# Mutating an antibody Fv against a Streptomyces ATP-grasp protein

The binder covered a patch of the target that ran from its acidic N-terminus across several strands and loops to the edge of a helix. The target was an MvdC/MvdD family ATP-grasp protein from an unclassified Streptomyces, and the binder was an antibody Fv. Every structure, and every gain, loss or tie described here, was computed rather than measured.

Target sequence: MDDDLVLVVTQLDDVTADLVIEELNGRGTPVVRLDPGDFPHAITMDVHADSGGLSGAIATATRLVDVTTVQSVYWRRPRPYTAPGLTGDDARWAIDQSRYGLGGVLAALPRAGYVQPSMEGP

Starting design: VH: EVKLVESGGGLVKPGGSLKLSCAASGFTVSNYYMSWVRQTADKRLEWVASILVSGYAVYSGSVKGRFTISRDIARNILYLQMSSLRSEDTAMYYCARGTRSGPSFQYWGQGTLVTVSA VL: DVVVTQTPLSLPVSLGDQASISCRSSQSLLDSDGNNYLEWYLQKPGQSPKLLIYKASNRYSGVPDRFSGSGSGTDFTLKISRVEAEDLGVYYCFQTHSYPLTFGGGTKLEIK

Here is the predicted structure of the unmutated complex.
């Protein structure tokens, strides 16, 4: 219960991620699941970068993720970024900003070297 | 041994200010999710504020804009700066240590009493 | 805000009895990670609260096995199989699923 957390980046309908999350739960490893496709309307962030790395938090509707406590990020099948209610150049701009912002933060976090439940076992 | 000792409580008039301290030993405050939780005379518990490992702070709606949670990492102290105090802020204030990533409060101090009365 | 409601408010027991305390949440506490973010605390007379159960059913280190937590979604129960004198006090449920974090109103476990 004092371990750093694993961030699982995927859409809700992902059975492989469900199995990985179940394995992490069985080990007592803290997990947060999020879908970048919910950014920026249902995910917010207040994250800062300096020479020592990232600090700050990502918030979903229900979870608050301290980026400094993320030990690894497990990437699966996130939904694409969208811009509901915008069209044309405004929509393209908003999607690009989401990709550079949240996508950049997630890409800067440690990548998972941990076991998938069906193939790599720890 | 993990230990948390709150201090700084007292009697204050409405609209006043008070700064609470929580001296921690046996661990480093910046390595854990740290919180203030208060208990009113009717024994009701209320989460007040938390500060994450990164320093990100989060507040209950009842105190947001009036209270500030902070820490002094070098001295290993958690603070709660209270301002614009109201009678409903009267409570025993506890310092609590969560996990690294969340609020499961494994350790609590003994509390410090704050009374806001005319 | 998520409201968690405890019943009963007062639970008189004889030592050795089984006790059962209910906590109902206004919103589901079941997260997409498969966990229920609901905790139980005991505050004995004159003491600070102590963590008993986290994630609805996991006993914290050092908590006797006569304490068990169960439930999912909106309905949760804490059971004490054989009440001892050291178990007397006020029990609180606490949801950590959504900010602001919120406690139940408490259930006082006391001798008949």
């Amino acid at each position: 219960m004092d371990d750093d957390l694993v961030l699982v980046v995927t859409q809700l309908d992902d059975v492989t991620a469900d199995l990985v999350i179940e394995e992490l739960n069985g080990r007592g490893t803290p997990v947060v699941r999020l879908d970048p496709g919910d950014f920026p309307h249902a995910i917010t962030m207040d994250v800062h970068a300096d020479s020592g790395g990232l600090s700050g938090a990502i918030a979903t509707a229900t979870r608050l993720v301290d980026v400094t406590t993320v030990q690894s990020v497990y990437w699966r099948r996130p939904r694409p970024y969208t811009a509901p209610g915008l069209t044309g150049d405004d929509a393209r701009w908003a999607i690009d900003q989401s990709r550079y912002g949240l996508g950049g933060v997630l890409a800067a976090l440690p990548r998972a070297g941990y076991v998938q439940p069906s193939m790599e076992g720890p | 041994e993990v230990k948390l000792v709150e201090s700084g409580g007292g009697l204050v008039k409405p609209g006043g200010s008070l700064k609470l301290s929580c001296a921690a030993s046996g661990f480093t405050v910046s390595n854990y999710y740290m919180s203030w939780v208060r208990q009113t005379a009717d024994k009701r518990l209320e989460w007040v504020a938390s500060i994450l490992v990164s320093g990100y702070a989060v507040y209950s709606g009842s105190v947001k804009g009036r209270f500030t949670i902070s820490r002094d990492i070098a001295r290993n102290i958690l603070y709660l700066q209270m301002s614009s105090l109201r009678s409903e802020d009267t409570a025993m204030y506890y310092c609590a240590r969560g996990t690294r990533s969340g609020p499961s409060f494994q350790y609590w101090g003994q509390g410090t009493l704050v009374t806001v009365s005319a | 805000d998520v409201v968690v409601t405890q019943t009963p408010l007062s639970l008189p027991v004889s030592l050795g009895d089984q006790a059962s305390i209910s906590c109902r949440s206004s919103q589901s506490l079941l997260d997409s990670d498969g966990n229920n973010y609901l905790e139980w605390y005991l505050q004995k007379p004159g003491q600070s609260p102590k963590l008993l159960i986290y994630k609805a059913s996991n006993r914290y280190s050092g908590v006797p096995d006569r304490f068990s937590g169960s439930g999912s979604g909106t309905d949760f129960t804490l059971k004490i199989s054989r009440v001892e004198a050291e178990d007397l006090g006020v029990y609180y449920c606490f949801q950590t699923h959504s900010y602001p974090l919120t406690f139940g109103g408490g259930t006082k476990l006391e001798i008949k």

Numbering is sequential along each chain. Binder residues are marked VH or VL, and unmarked residues belong to the target. Each round began from the template, the best design up to that point.

## Round 1

The first mutation put tyrosine in place of VL His97, a CDR-L3 residue that rested against Thr62. The variant was predicted to preserve affinity, and the template stayed. Tyrosine leaned on the same threonine, suggesting that either ring could cover it.

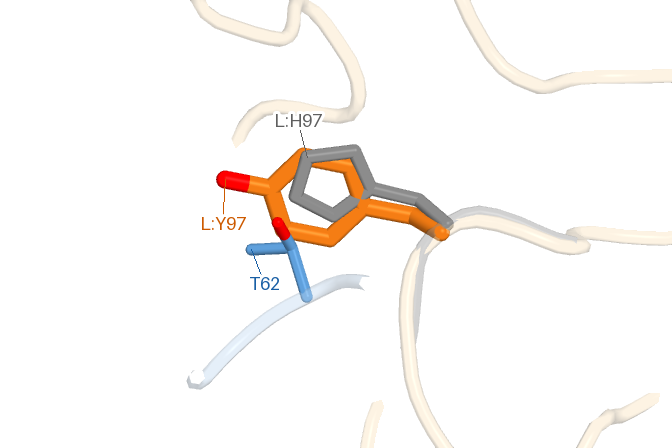
Tyrosine in place of VL His97 beside Thr62, with the old side chain gray, the new one orange and the target blue. Here and below, any dashes link polar atoms that lie close in one sampled model; the description keeps to bonds found in a majority of the models.

## Round 2

Serine went in place of VH Arg97, which grazed Asp2 from the base of CDR-H3. The change sharply decreased predicted affinity and was dropped. No reliable binding pose emerged. So faint a contact did not explain the loss; the arginine may have supported the loop or offset the acidic N-terminus.

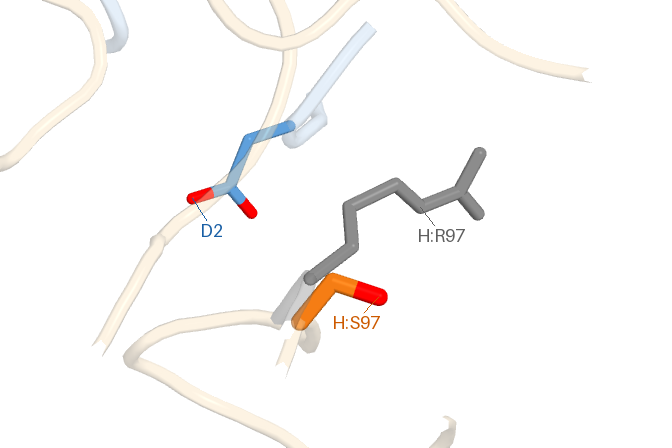
Serine in place of VH Arg97, with Asp2.

## Round 3

Histidine went in place of VH Gln106, which touched Met1 and hydrogen-bonded to Asp2, and glycine in place of VL Ser32, which brushed Leu12, Ile21 and Arg33. Modelled binding was on par with the template, which was retained. The histidine only skimmed Asp2, and VL Tyr60 left Met1, but the glycine backbone bonded to Arg33. Losses and gains may have cancelled.

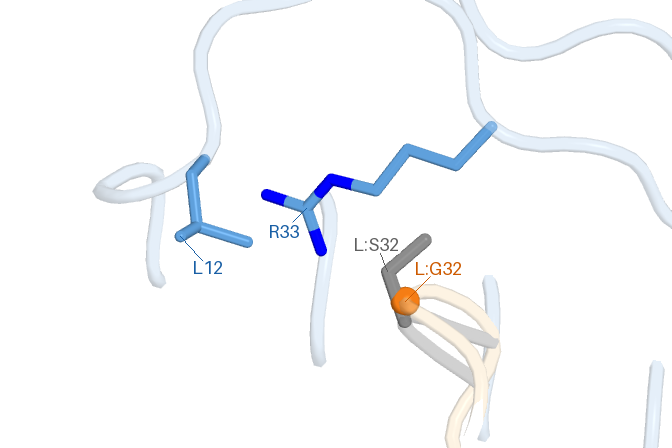
Glycine in place of VL Ser32, with Leu12 and Arg33.

## Round 4

Alanine went in place of VH Tyr56, which lay across Asp46, Ala57 and Leu64 from CDR-H2, and serine in place of VH Thr99, which touched Met1 from CDR-H3. The pair was predicted to lower affinity greatly and was discarded. The complex could not be modelled with confidence. Both mutations removed nonpolar surface, a plausible cause, but neither could be blamed individually.

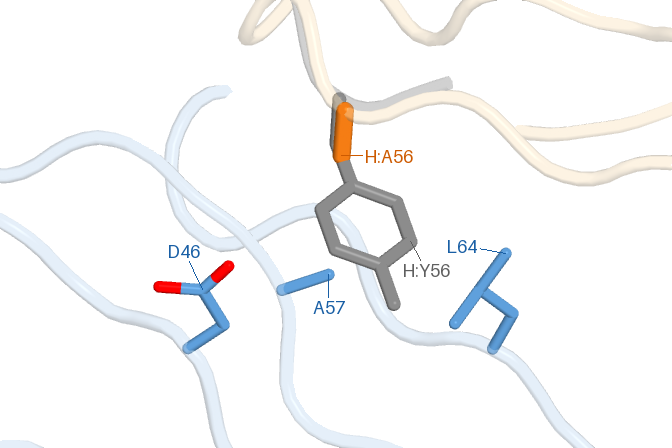
Alanine in place of VH Tyr56, with Asp46, Ala57 and Leu64.

## Round 5

Threonine went in place of VH Ser104, which grazed Met1, and phenylalanine in place of VL Gly34, a CDR-L1 residue with no stable contact. Together they increased predicted affinity, and the variant became the template.

The threonine settled against Met1, and the phenylalanine lay along the helix at Asp18, Ile21 and Glu22. VL Ser32 engaged Arg33, while VH Gln106 lost its hydrogen bond to Asp2. Both mutations probably buried more nonpolar surface, as even acidic side chains offer methylene groups to a ring, though their shares were not separated.

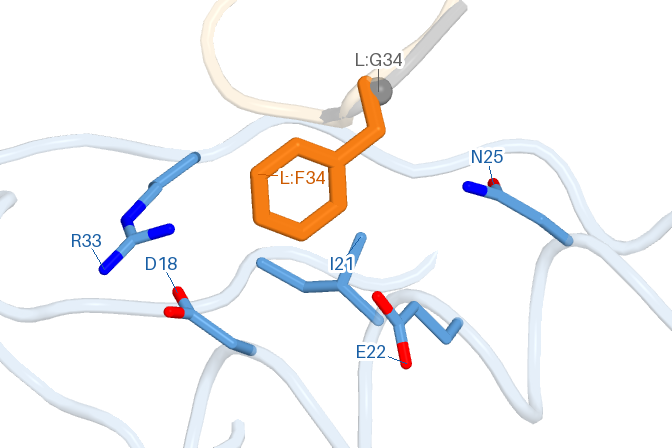
Phenylalanine in place of VL Gly34, with Asp18, Ile21 and Glu22.

## Round 6

Phenylalanine went in place of VH Tyr32, which brushed Asp2, and isoleucine in place of VL Tyr37, which lay against Arg63 and hydrogen-bonded to it. Computed binding was weaker, so the template stood. The phenylalanine still brushed Asp2, but the isoleucine held no lasting contact, and VL Asp33 slipped off Val31. Losing a partner for Arg63 seemed the likelier cause, although both hydroxyls had disappeared together.

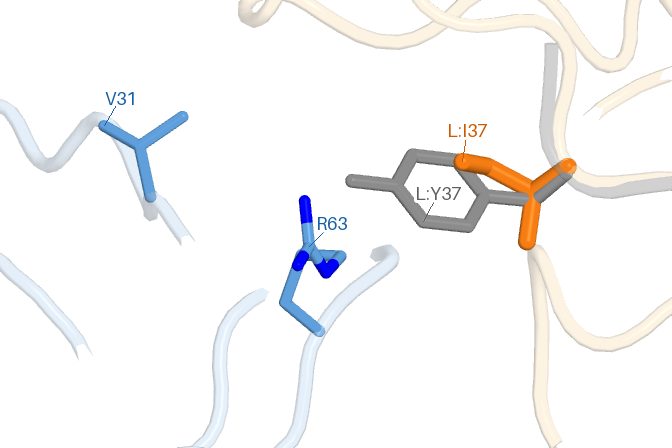
Isoleucine in place of VL Tyr37, with Val31 and Arg63.

## Round 7

Threonine went in place of VH Ser101, a CDR-H3 residue loosely touching Asp3, Leu5, Pro30, Leu64 and Thr69. The variant was predicted to enhance affinity and became the template. Threonine fitted against Asp4 and Leu5, and VH Tyr32 closed on Asp2 with a hydrogen bond. The added methyl group probably filled a small gap and steadied the N-terminus.

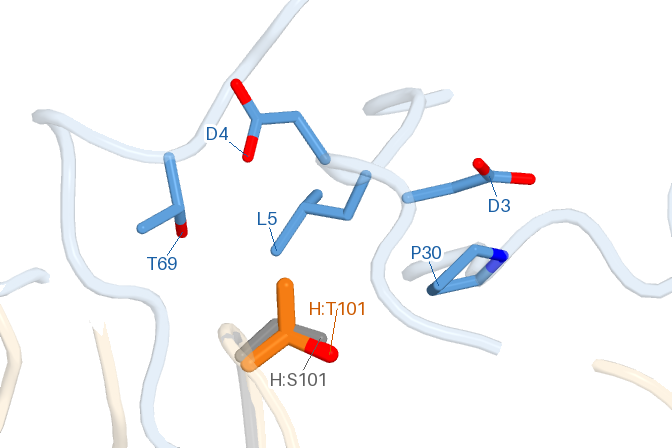
Threonine in place of VH Ser101, with Asp4, Leu5 and Pro30.

## Round 8

Tyrosine went in place of VL Ser32, which touched Arg33, and tryptophan in place of VL Asp33, which had a backbone hydrogen bond to Asn25 and a salt bridge to Arg63. These changes decreased predicted affinity and were set aside.

The tyrosine reached Leu12, the tryptophan met Asp18, Ile21 and Arg33, and CDR-L3 gained backbone bonds to Arg63. However, VL Asp31 lost its hydrogen bond to Thr62 and its salt bridge to Arg63, and VL Phe34 left Ile21. The new rings apparently displaced more useful contacts.

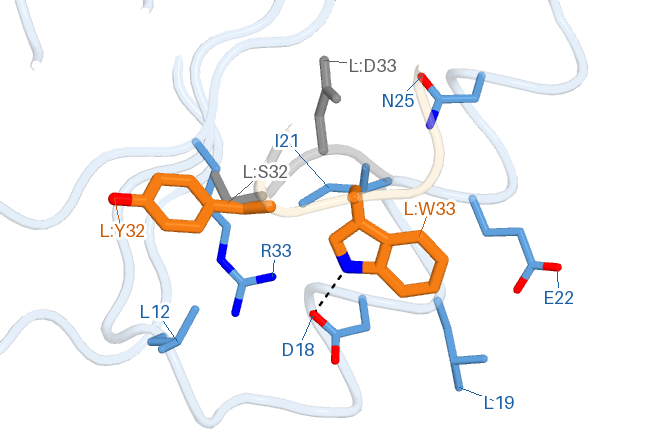
Tyrosine in place of VL Ser32 and tryptophan in place of VL Asp33, with Leu12, Asp18, Ile21 and Arg33.

## Round 9

Asparagine went in place of VH Val53, which touched Thr69 and bonded to Asp66 through its backbone, and phenylalanine in place of VL Ser32, beside Arg33. Predicted binding matched that of the template, which remained. Asparagine kept both contacts and also leaned on Asp66, phenylalanine moved to Leu12, and VH Arg97 formed a salt bridge with Asp2. A backbone bond can survive a change of side chain, which may explain the tolerance in VH.

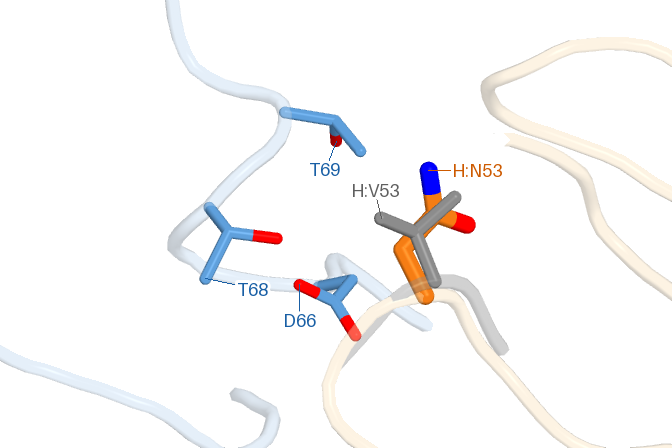
Asparagine in place of VH Val53, with Asp66, Thr68 and Thr69.

## Round 10

Leucine went in place of VL Asp33, the partner of Asn25 and Arg63, and arginine in place of VL Phe34, which covered Asp18, Ile21 and Glu22. The variant was predicted to lower affinity severely and was not kept.

Leucine retained the Asn25 bond and touched Ile21, Val31 and Val32, while arginine paired with Glu22. VL Asp31 again lost Thr62 and Arg63, and VL Ser32 left Arg33. An exposed ion pair was probably poor compensation for the ring and both salt bridges to Arg63.

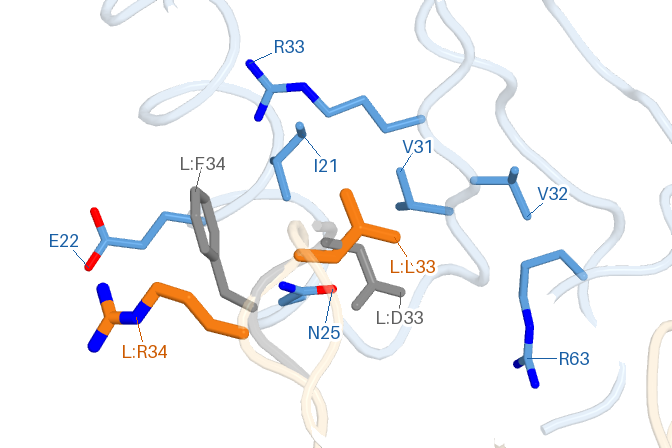
Leucine in place of VL Asp33 and arginine in place of VL Phe34, with Ile21, Glu22, Val31 and Arg63.

## Round 11

Arginine went in place of VH Thr101, which sat against Asp4 and Leu5. The change decreased predicted affinity, and threonine stayed. Arginine bonded to the backbones of Met1 and Asp3 and touched Leu5 and Pro30, but VH Tyr32 lost Asp2 and VL Asp31 lost its salt bridge to Arg63. Despite the acidic surroundings, the long side chain seemed to unsettle the fit.

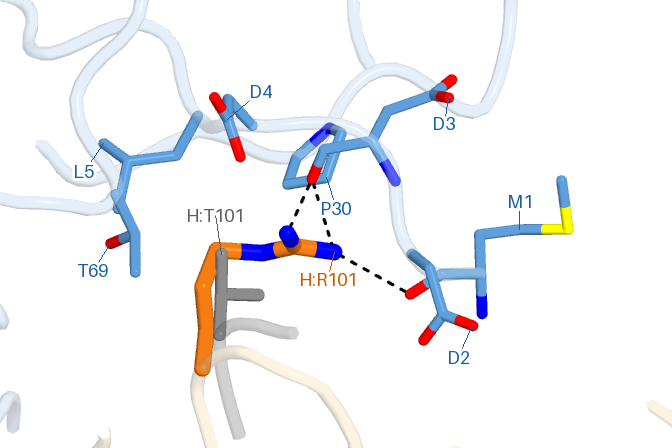
Arginine in place of VH Thr101, with Met1, Asp3, Leu5 and Pro30.

## Round 12

Glycine went in place of VH Ser54, which touched Ser55, Gly56 and Thr68 and bonded to Asp66 through both backbone and side chain. Leucine went in place of VL Ser98, which grazed Ala61 and Thr62. Modelled binding was level with the template, so neither was adopted. Glycine kept only the backbone bond, and leucine rested on Thr62. Either the serine side chain mattered little or the leucine compensated.

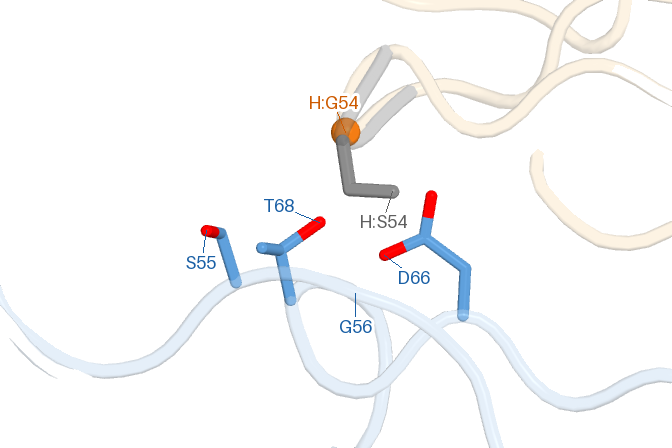
Glycine in place of VH Ser54, with Ser55, Gly56, Asp66 and Thr68.

## Round 13

Tyrosine went in place of VL His97, against Thr62, and methionine in place of VL Ser98, which brushed Ala61 and Thr62. The pair was predicted to enhance affinity and became the template.

Tyrosine kept Thr62, and its backbone and that of VL Thr96 bonded to Arg63. Methionine made only light contacts, while VL Ser32 left Arg33 and VL Asp33 lost its salt bridge. CDR-L3 may have seated better while VL Asp31 still held Arg63. Tyrosine alone had been neutral, but on an older template, so methionine could not be given sole credit.

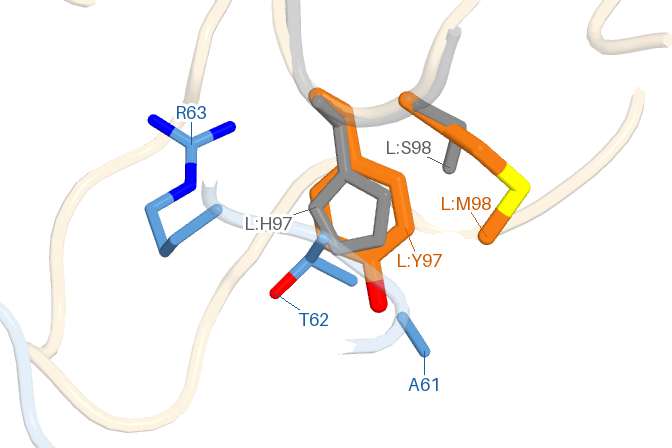
Tyrosine in place of VL His97 and methionine in place of VL Ser98, with Ala61, Thr62 and Arg63.

## Round 14

Threonine went in place of VH Tyr56, which covered Asp46, Ala57 and Leu64. The change left predicted affinity about the same, and tyrosine was retained. Threonine touched only Ala57, VH Ser54 left Ser55, and VH Arg97 paired with Asp2. The ring appeared dispensable here, so its removal alone might not explain round 4.

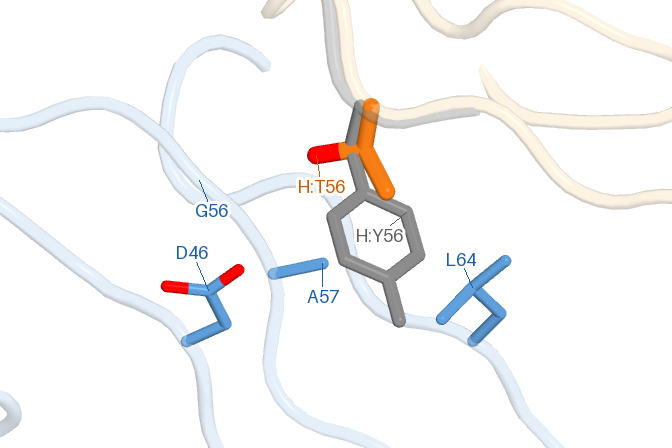
Threonine in place of VH Tyr56, with Asp46, Ala57 and Leu64.

## The final design and the target's preferences

The best design came from round 13 and carried VH Thr101, VH Thr104, VL Phe34, VL Tyr97 and VL Met98. It was predicted to bind far better than the start, with a confidently modelled interface.

Final design: VH: EVKLVESGGGLVKPGGSLKLSCAASGFTVSNYYMSWVRQTADKRLEWVASILVSGYAVYSGSVKGRFTISRDIARNILYLQMSSLRSEDTAMYYCARGTRTGPTFQYWGQGTLVTVSA VL: DVVVTQTPLSLPVSLGDQASISCRSSQSLLDSDFNNYLEWYLQKPGQSPKLLIYKASNRYSGVPDRFSGSGSGTDFTLKISRVEAEDLGVYYCFQTYMYPLTFGGGTKLEIK

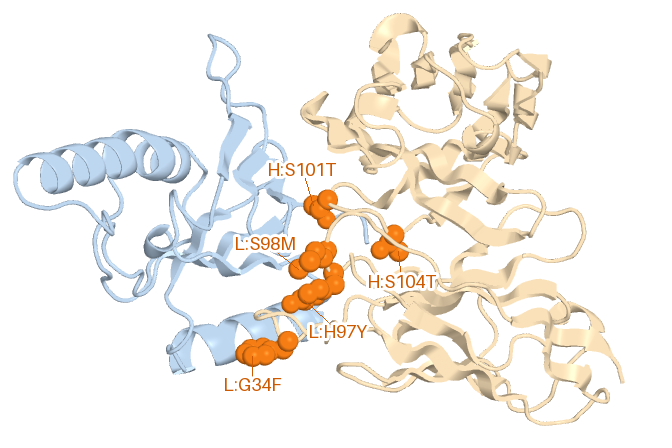
The final complex, with the target pale blue, the binder pale orange and the side chains that differ from the start as orange spheres.

At the N-terminus, the predictions favored compact threonines at VH 99, 101 and 104 against Met1, Asp4 and Leu5, along with VH Arg97 near Asp2. VH Tyr32 bonded to Asp2 and VH Arg100 paired with Asp4. On the helix, they favored an aromatic ring at VL 34.

Around Thr62 and Arg63, they favored acidic VL Asp31, aromatic VL Tyr37, and VL Tyr97 together with VL Met98. CDR-H2 held Asp66 through its backbone and tolerated several side-chain changes, while VH Leu52, VH Val58 and VL Tyr99 covered Leu64.

The predictions disfavored serine at VH 97, arginine at VH 101, shrinking VH 56 and 99 together, and both paired changes that put a hydrophobic residue at VL 33. Every variant that broke the salt bridge from VL Asp31 to Arg63 fared worse, whatever contacts it added.